# Side-chain swaps in a minibinder against an Ectocarpus protease subunit

Target, mitochondrial inner membrane protease subunit 2 from Ectocarpus (possibly a single domain): MAQAAAGNVLRASLFAVPVALAFHDVIGSPVQVEGRSMQPAINPHLGPESQQGESLDVVWQDKRSISRHIYERGSIVVFRNPFDPKERVVKRLIGVDGDWVRPRGNKHNLMRVPEGYCWVEGDNHGVSGDSNHFGPIPLALIEAKVTHVLWPPGRMRSLGQDLPEIHRGLNPSQA

Starting binder, 79 residues: SMSKKEIRQLLEQMQEMWKKLMEEIEKDDDEDDEEEKERRYRRNQNPFIIRDDIDFKANLEGMKKYQKQPTEYFERLLQ

Predicted structure:
């Protein structure tokens, strides 16, 4: 009996693991976000001095839209750190190729996002290291769209598209 | 498609941003990054955690390499 039950569990595990990995690669997965650059949308409770053991938000990363090259202005995206591809970073997608953006620090100078590139910013401008520092980055670095806060349960919610006021009105719906 | 004038302007804007960023990194003369190196190592081994911020000082070498790629790309478009 134990030998037959162990064989069934082994067979189920061999099948379930590849299916779960494919789901993770194609559909999406939960992920914990570390840092303060997306406050107040993500981790609104974190103070300036990060503490070990503090509870971090868990969010849903959706890979379906990005795999189809659908890039929505104002959505939150996960992308590879262009300076260390082993790391992944979360920021808000502000502009895509052909868009105008207004870099902070000189609000009278507009920059046009070149073809194949995008502009990303953290919601917490005071602490965010983003395109205002390193410029636009290749669109190909984007791997997922963050759609929901899943944890903590008291702040479980959908994350919508949001375009900061400084960038509104720069890119009308027609060219 | 961008004109050559627009590409030249973009390249100048990007180079100015990178120059300013490198100056800020050099002004921050922090030599005690061993704890941050270990935290980054642990983070890179956990696929279920994403950092929402980039440590420019810790990524200085990668930034120098990255800086070349868009510069060369846009310079090629000016030819």
């Amino acid at each position: 009996m134990a030998q037959a039950a162990a064989g069934n569990v082994l067979r189920a595990s061999l099948f379930a693991v590849p299916v779960a990995l494919a789901f993770h690669d194609v559909i999406g997965s939960p992920v914990q976000v570390e840092g303060r650059s997306m406050q107040p949308a993500i981790n609104p409770h974190l103070g300036p001095e990060s503490q070990q053991g503090e509870s971090l938000d868990v969010v849903w990363q959706d890979k379906r839209s990005i795999s189809r090259h659908i890039y929505e202005r104002g959505s939150i995206v996960v992308f590879r750190n262009p300076f260390d591809p082993k790391e992944r970073v979360v920021k808000r997608l502000i502009g895509v190729d052909g868009d105008w953006v207004r870099p902070r620090g000189n609000k009278h100078n507009l920059m046009r996002v070149p073809e194949g590139y995008c502009w990303v910013e953290g919601d917490n401008h005071g602490v965010s290291g983003d395109s205002n520092h390193f410029g636009p980055i290749p669109l190909a670095l984007i791997e997922a769209k963050v759609t929901h806060v899943l944890w903590p349960p008291g702040r479980m919610r959908s994350l919508g598209q949001d375009l900061p006021e400084i960038h509104r009105g720069l890119n009308p719906s027609q060219a | 498609s961008m004109s050559k004038k627009e590409i030249r302007q973009l390249l100048e804007q990007m180079q100015e941003m990178w120059k300013k960023l490198m100056e800020e990194i050099e002004k921050d003369d922090d030599e005690d990054d061993e704890e941050e190196k270990e935290r980054r190592y642990r983070r890179n081994q956990n696929p279920f955690i994403i950092r929402d911020d980039i440590d420019f000082k810790a990524n200085l070498e990668g930034m120098k390499k990255y800086q070349k790629q868009p510069t060369e790309y846009f310079e090629r478009l000016l030819q």

The binder's short strand paired with target Gln32 and Glu34, and the following loop reached Ser37 and Lys91. Its helices lay against target Met111, Pro114, Phe83 and Phe134. All structures and binding effects here were computed rather than measured, and may be mistaken. Each candidate was compared with the incumbent, the best design up to that point.

## 1. Positions 20 and 44

The binder received aspartate in place of Lys20, which had no steady contact, and lysine in place of Asn44, which grazed target Asp84 and Glu87. The modelled interaction barely changed, so the starting design stayed. Lys44 formed salt bridges with both acids, while Asp20 only brushed target Lys107. Such charge pairs may gain little when they compete with water.

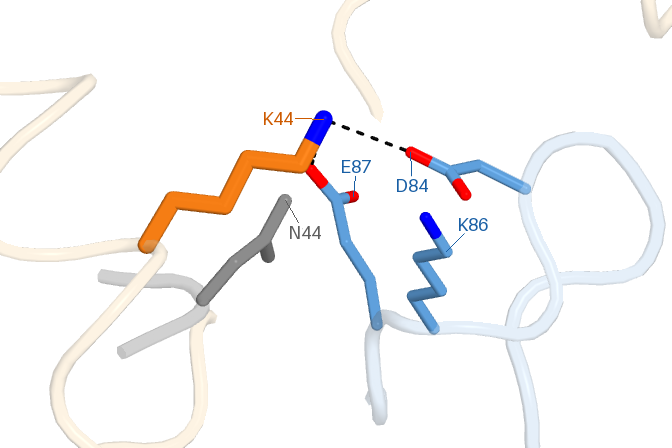
Lysine in place of Asn44 near target Asp84, Lys86 and Glu87, with the old side chain gray, the new one orange and target residues blue. Here and below, any dashes link polar atoms that lie close in one sampled model; the text follows the consensus of the predictions, so the two can differ.

## 2. Positions 51 and 63

This candidate had glycine in place of Arg51, a strand residue skimming target Glu34 and Arg88 through Val90, and isoleucine in place of Met63, which packed on target Phe83. It outperformed the start in silico and became the incumbent. Gly51 made a backbone hydrogen bond with Val90, and Ile63 kept the Phe83 contact. Removing a bulky side chain perhaps let the strand settle closer, though either swap could have been responsible.

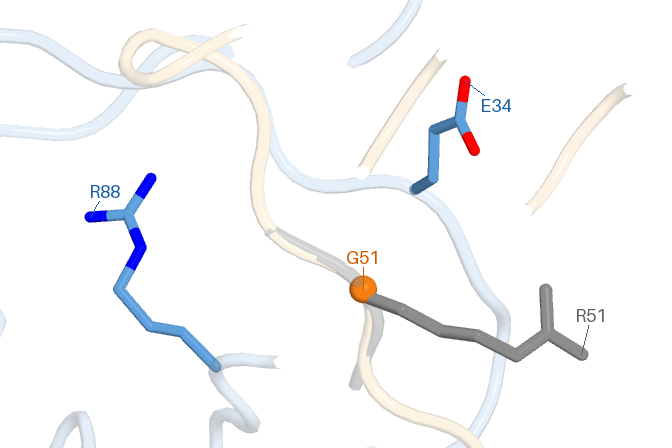
Glycine in place of Arg51, with target Glu34 and Arg88.

## 3. Positions 48 and 73

Glutamate went in place of Phe48, whose backbone paired with target Gln32, and leucine in place of Tyr73, which lacked a steady partner. By the model, this candidate was far less likely to bind, and it was dropped. No reliable placement emerged. The old contacts did not explain this, since glutamate can make the same backbone bond.

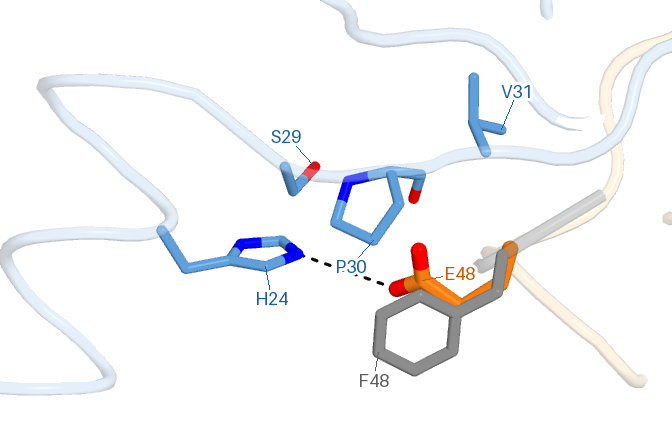
Glutamate in place of Phe48, with target His24, Ser29, Pro30 and Val31.

## 4. Positions 44 and 47

Next came proline in place of Asn44, which rested on target Glu87, and glutamate in place of Pro47, whose backbone bonded to target Arg88. The pair was expected to reduce affinity sharply and was discarded. The model could not position the binder with confidence. Adding proline to the second helix and removing it from the loop may have distorted the approach to the strand.

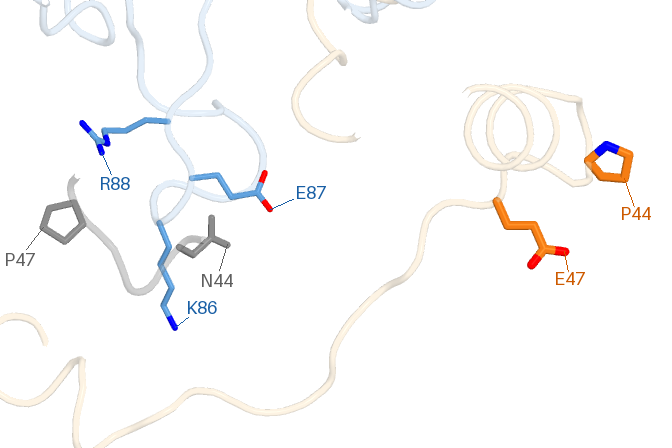
Proline in place of Asn44 and glutamate in place of Pro47, overlaid on the incumbent's pose beside target Lys86, Glu87 and Arg88.

## 5. Positions 56 and 66

The swaps were tyrosine in place of Phe56, which lay on target Gly129, His133 and Phe134, and tryptophan in place of Tyr66, which touched target Pro82, Phe83 and Pro138 and hydrogen-bonded to the Pro136 backbone. The modelled interaction got much weaker, and the incumbent stood. Tyr56 traded His133 for Phe83, while Trp66 reached Ile137 but lost Pro138 and the hydrogen bond. The original rings probably fitted these surfaces better.

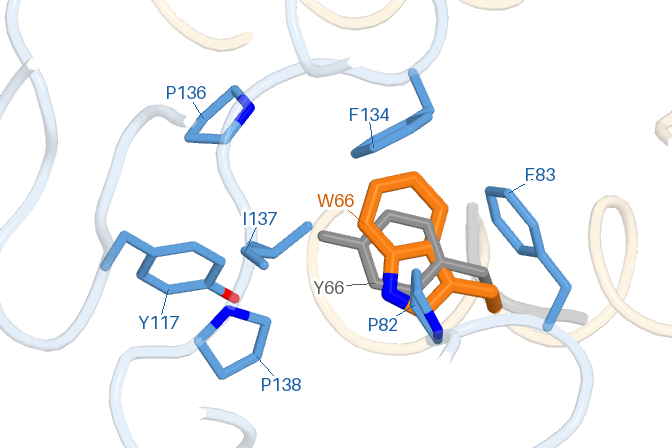
Tryptophan in place of Tyr66, with target Pro82, Phe83 and Pro136 through Pro138.

## 6. Positions 53 and 59

Here glutamate stood in place of Asp53, which brushed target Glu87 and Val127, and aspartate in place of Asn59, which packed on target Phe83. By the score it was a tie, and neither was kept. Glu53 stayed marginal. Asp59 held Phe83 and hydrogen-bonded to target Asn81, but sat near the acids Asp84 and Glu87, where repulsion may have offset the gain.

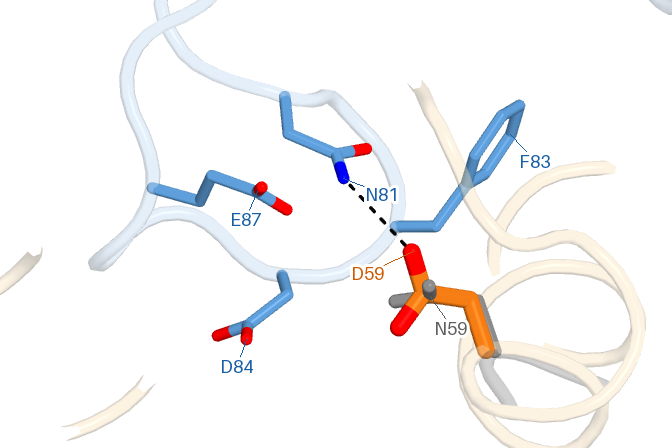
Aspartate in place of Asn59, with target Asn81, Phe83, Asp84 and Glu87.

## 7. Positions 53 and 54

The loop received asparagine in place of the lightly engaged Asp53 and serine in place of Ile54, which nestled among target Asn81, Phe83, Val89 and Phe134. This candidate underperformed in silico and was set aside. Asn53 bonded to Asn81 and the Gly129 backbone, but Ser54 merely grazed Val127, and the binder's Asp52 lost backbone bonds. The new polar contacts probably could not repay the lost hydrophobic packing.

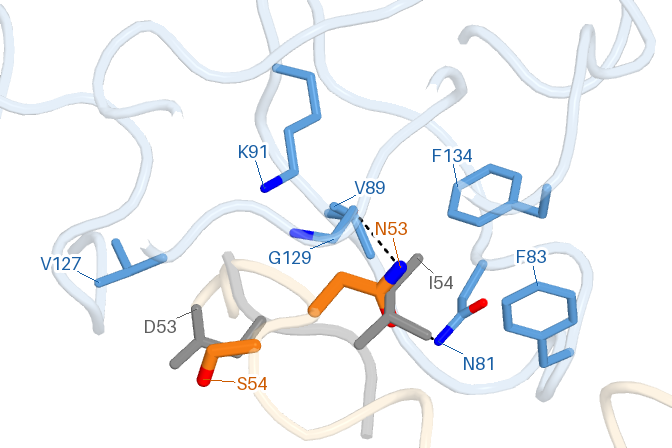
Asparagine in place of Asp53 and serine in place of Ile54, with target Asn81, Phe83, Val89, Gly129 and Phe134.

## 8. Positions 50 and 56

Serine went in place of Ile50, which packed on target Val31, Val78, Arg88 and Val90 while pairing with Gln32 and Glu34. Leucine went in place of Phe56, the ring against target His133 and Phe134. The result was far inferior by the score and was rejected. With no trustworthy pose to inspect, a plausible reading was that two hydrophobic anchors had been weakened at once.

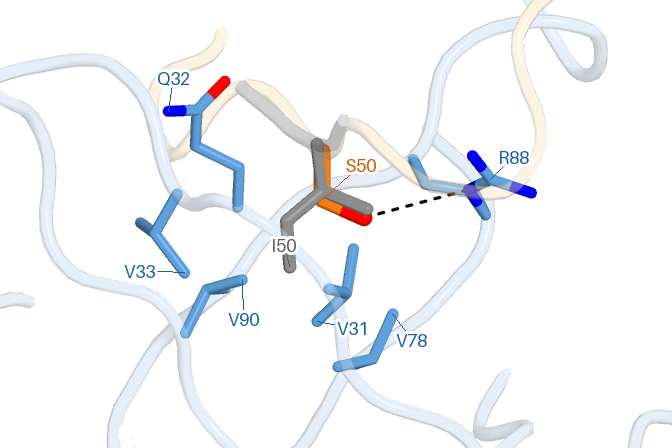
Serine in place of Ile50, with target Val31, Val78, Arg88 and Val90.

## 9. Positions 10 and 37

The binder took valine in place of Leu10, which sat on target Met111 and Pro114, and arginine in place of Lys37, which had no lasting contact. It was about as likely to bind, by the model, so the incumbent remained. Arg37 stayed unengaged. Val10 kept only Pro114, but the binder's Met14 picked up Met111, perhaps compensating.

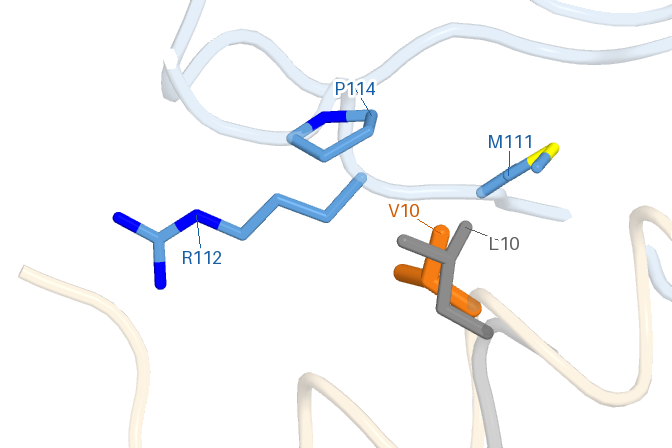
Valine in place of Leu10, with target Met111, Arg112 and Pro114.

## 10. Positions 43 and 63

This candidate carried lysine in place of Arg43, the salt-bridge partner of target Glu34, and methionine in place of Ile63, which lay on target Phe83. The modelled interaction got weaker, and both swaps were dropped. Met63 still met Phe83, but Lys43 hardly reached Glu34. Arginine's longer, broader tip may have suited that acid better, though restoring methionine could also have cost something.

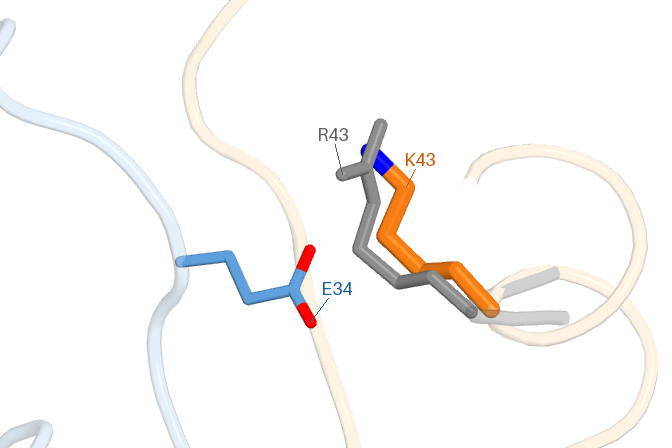
Lysine in place of Arg43, with target Glu34.

## 11. Positions 10 and 51

Alanine went in place of Leu10, over target Met111 and Pro114, and arginine in place of Gly51, whose backbone bonded to target Val90. These swaps were expected to reduce affinity and were not retained. Ala10 barely reached its neighbors, and Arg51 gained a salt bridge with target Glu34 but lost the Val90 bond. Thinner packing and poorer strand pairing were both plausible causes.

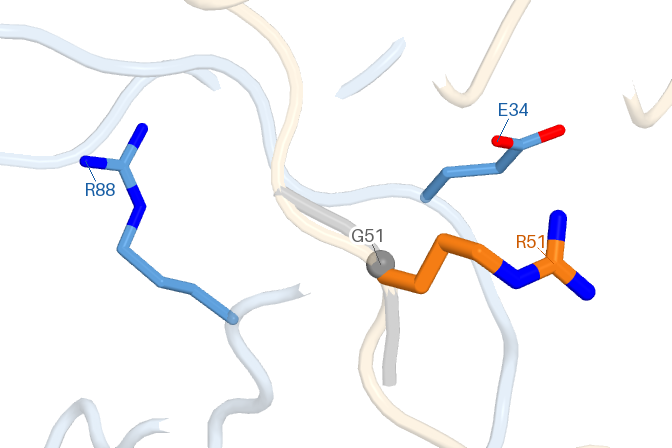
Arginine in place of Gly51, with target Glu34 and Arg88.

## 12. Positions 2 and 59

The swaps were valine in place of Met2, which touched target Pro114, and glutamine in place of Asn59, which touched target Phe83. The candidate proved inferior by the score, leaving the incumbent unchanged. Gln59 kept Phe83 and added hydrogen bonds to target Asn81 and Glu87, while Val2 only skimmed Arg112. Losing methionine's reach to Pro114 may have outweighed those bonds.

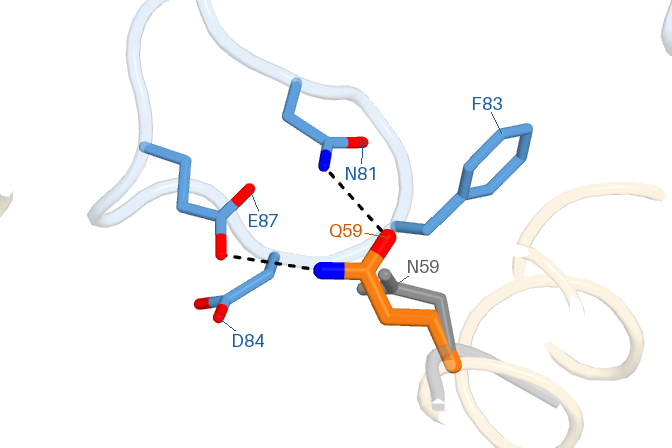
Glutamine in place of Asn59, with target Asn81, Phe83, Asp84 and Glu87.

## 13. Positions 20 and 70

Aspartate went in place of Lys20, which grazed target Gly105, and glutamate in place of Pro70, which grazed target Tyr117. The modelled interaction got stronger, making this the new incumbent. Asp20 formed a salt bridge with target Lys107, and Glu70 packed on and hydrogen-bonded to Tyr117. The binder's Asp53 also engaged target Lys91 and Gly129. Asp20 had brought no gain in candidate 1, which hinted at Glu70, but the backgrounds differed and neither swap was tested alone.

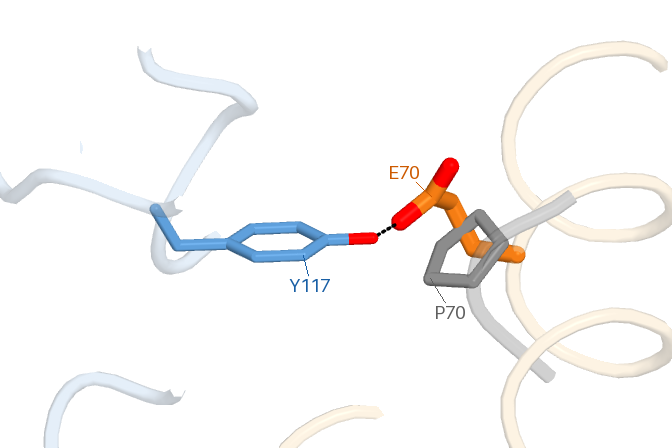
Glutamate in place of Pro70, with target Tyr117.

## 14. Positions 21 and 44

This candidate had phenylalanine in place of Leu21, which packed on target His133, and arginine in place of Asn44, which skirted target Lys86 and Glu87. It ran level with the incumbent in silico and was not adopted. Phe21 added target Phe134, but the binder's Met17 lost Asn132 and Gly135. Arg44 paired with Asp84 while approaching the like-charged Lys86, so gains and losses may have cancelled.

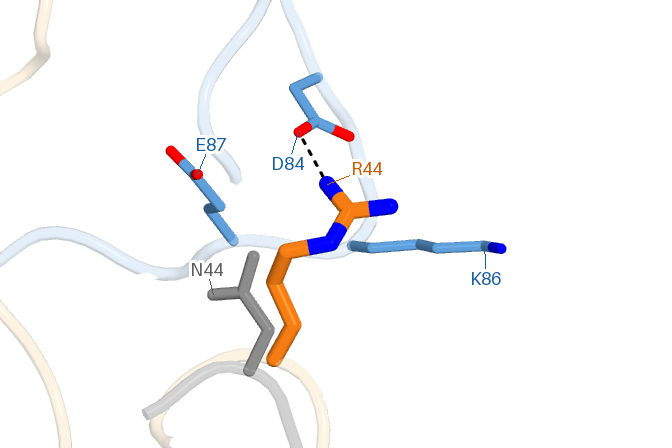
Arginine in place of Asn44, with target Asp84, Lys86 and Glu87.

## 15. Positions 13 and 66

Glutamate went in place of Gln13, which touched target Met111 and bonded to the Leu110 backbone. Leucine went in place of Tyr66, which covered target Pro82, Phe83 and Pro138 and bonded to Pro136. The model rated this candidate less likely to bind, so the incumbent held. Glu13 kept only Met111, and Leu66 only Phe83. Neither side chain could donate the original hydrogen bond, which probably contributed.

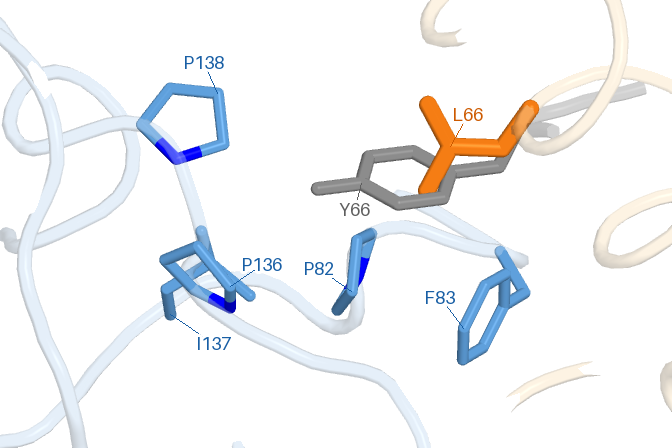
Leucine in place of Tyr66, with target Pro82, Phe83 and Pro136 through Pro138.

## The best design and what the target favored

Candidate 13, carrying Asp20, Gly51, Ile63 and Glu70, was best overall. It was far superior to the start by the score, with a confidently predicted interface.

Its sequence: SMSKKEIRQLLEQMQEMWKDLMEEIEKDDDEDDEEEKERRYRRNQNPFIIGDDIDFKANLEGIKKYQKQETEYFERLLQ

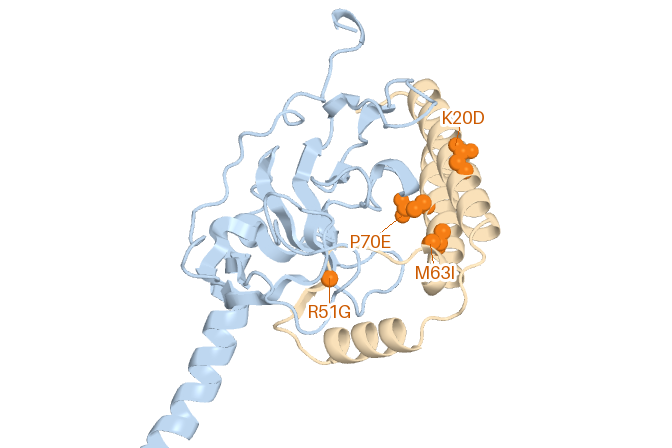
The final complex, with the target pale blue, the binder pale orange and side chains that differ from the start as orange spheres.

Because swaps came in pairs, single-position preferences remained inferences. The predictions favored a closely paired binder strand, with hydrophobic Ile50 against the target's valines, small Gly51 beside Val90, and Asp52 bonding around Ser37. They also favored nonpolar bulk at Ile54, Phe56 and Ile63 around target Phe83 and Phe134, and Tyr66 for both its ring and its hydroxyl. The binder's Met2, Leu10 and Met17 covered the target's Met111 and Pro114 patch, with valine tolerated at position 10.

Among polar residues, the predictions favored binder Gln13, Arg43, Asp20 and Glu70, facing target Leu110, Glu34, Lys107 and Tyr117 respectively. Extra positive charge at position 44 brought no evident gain. They argued against serine at the hydrophobic anchors, shifting proline from 47 to 44, replacing Phe48 and Tyr73 together, and trading packing or backbone bonds for additional surface polar contacts.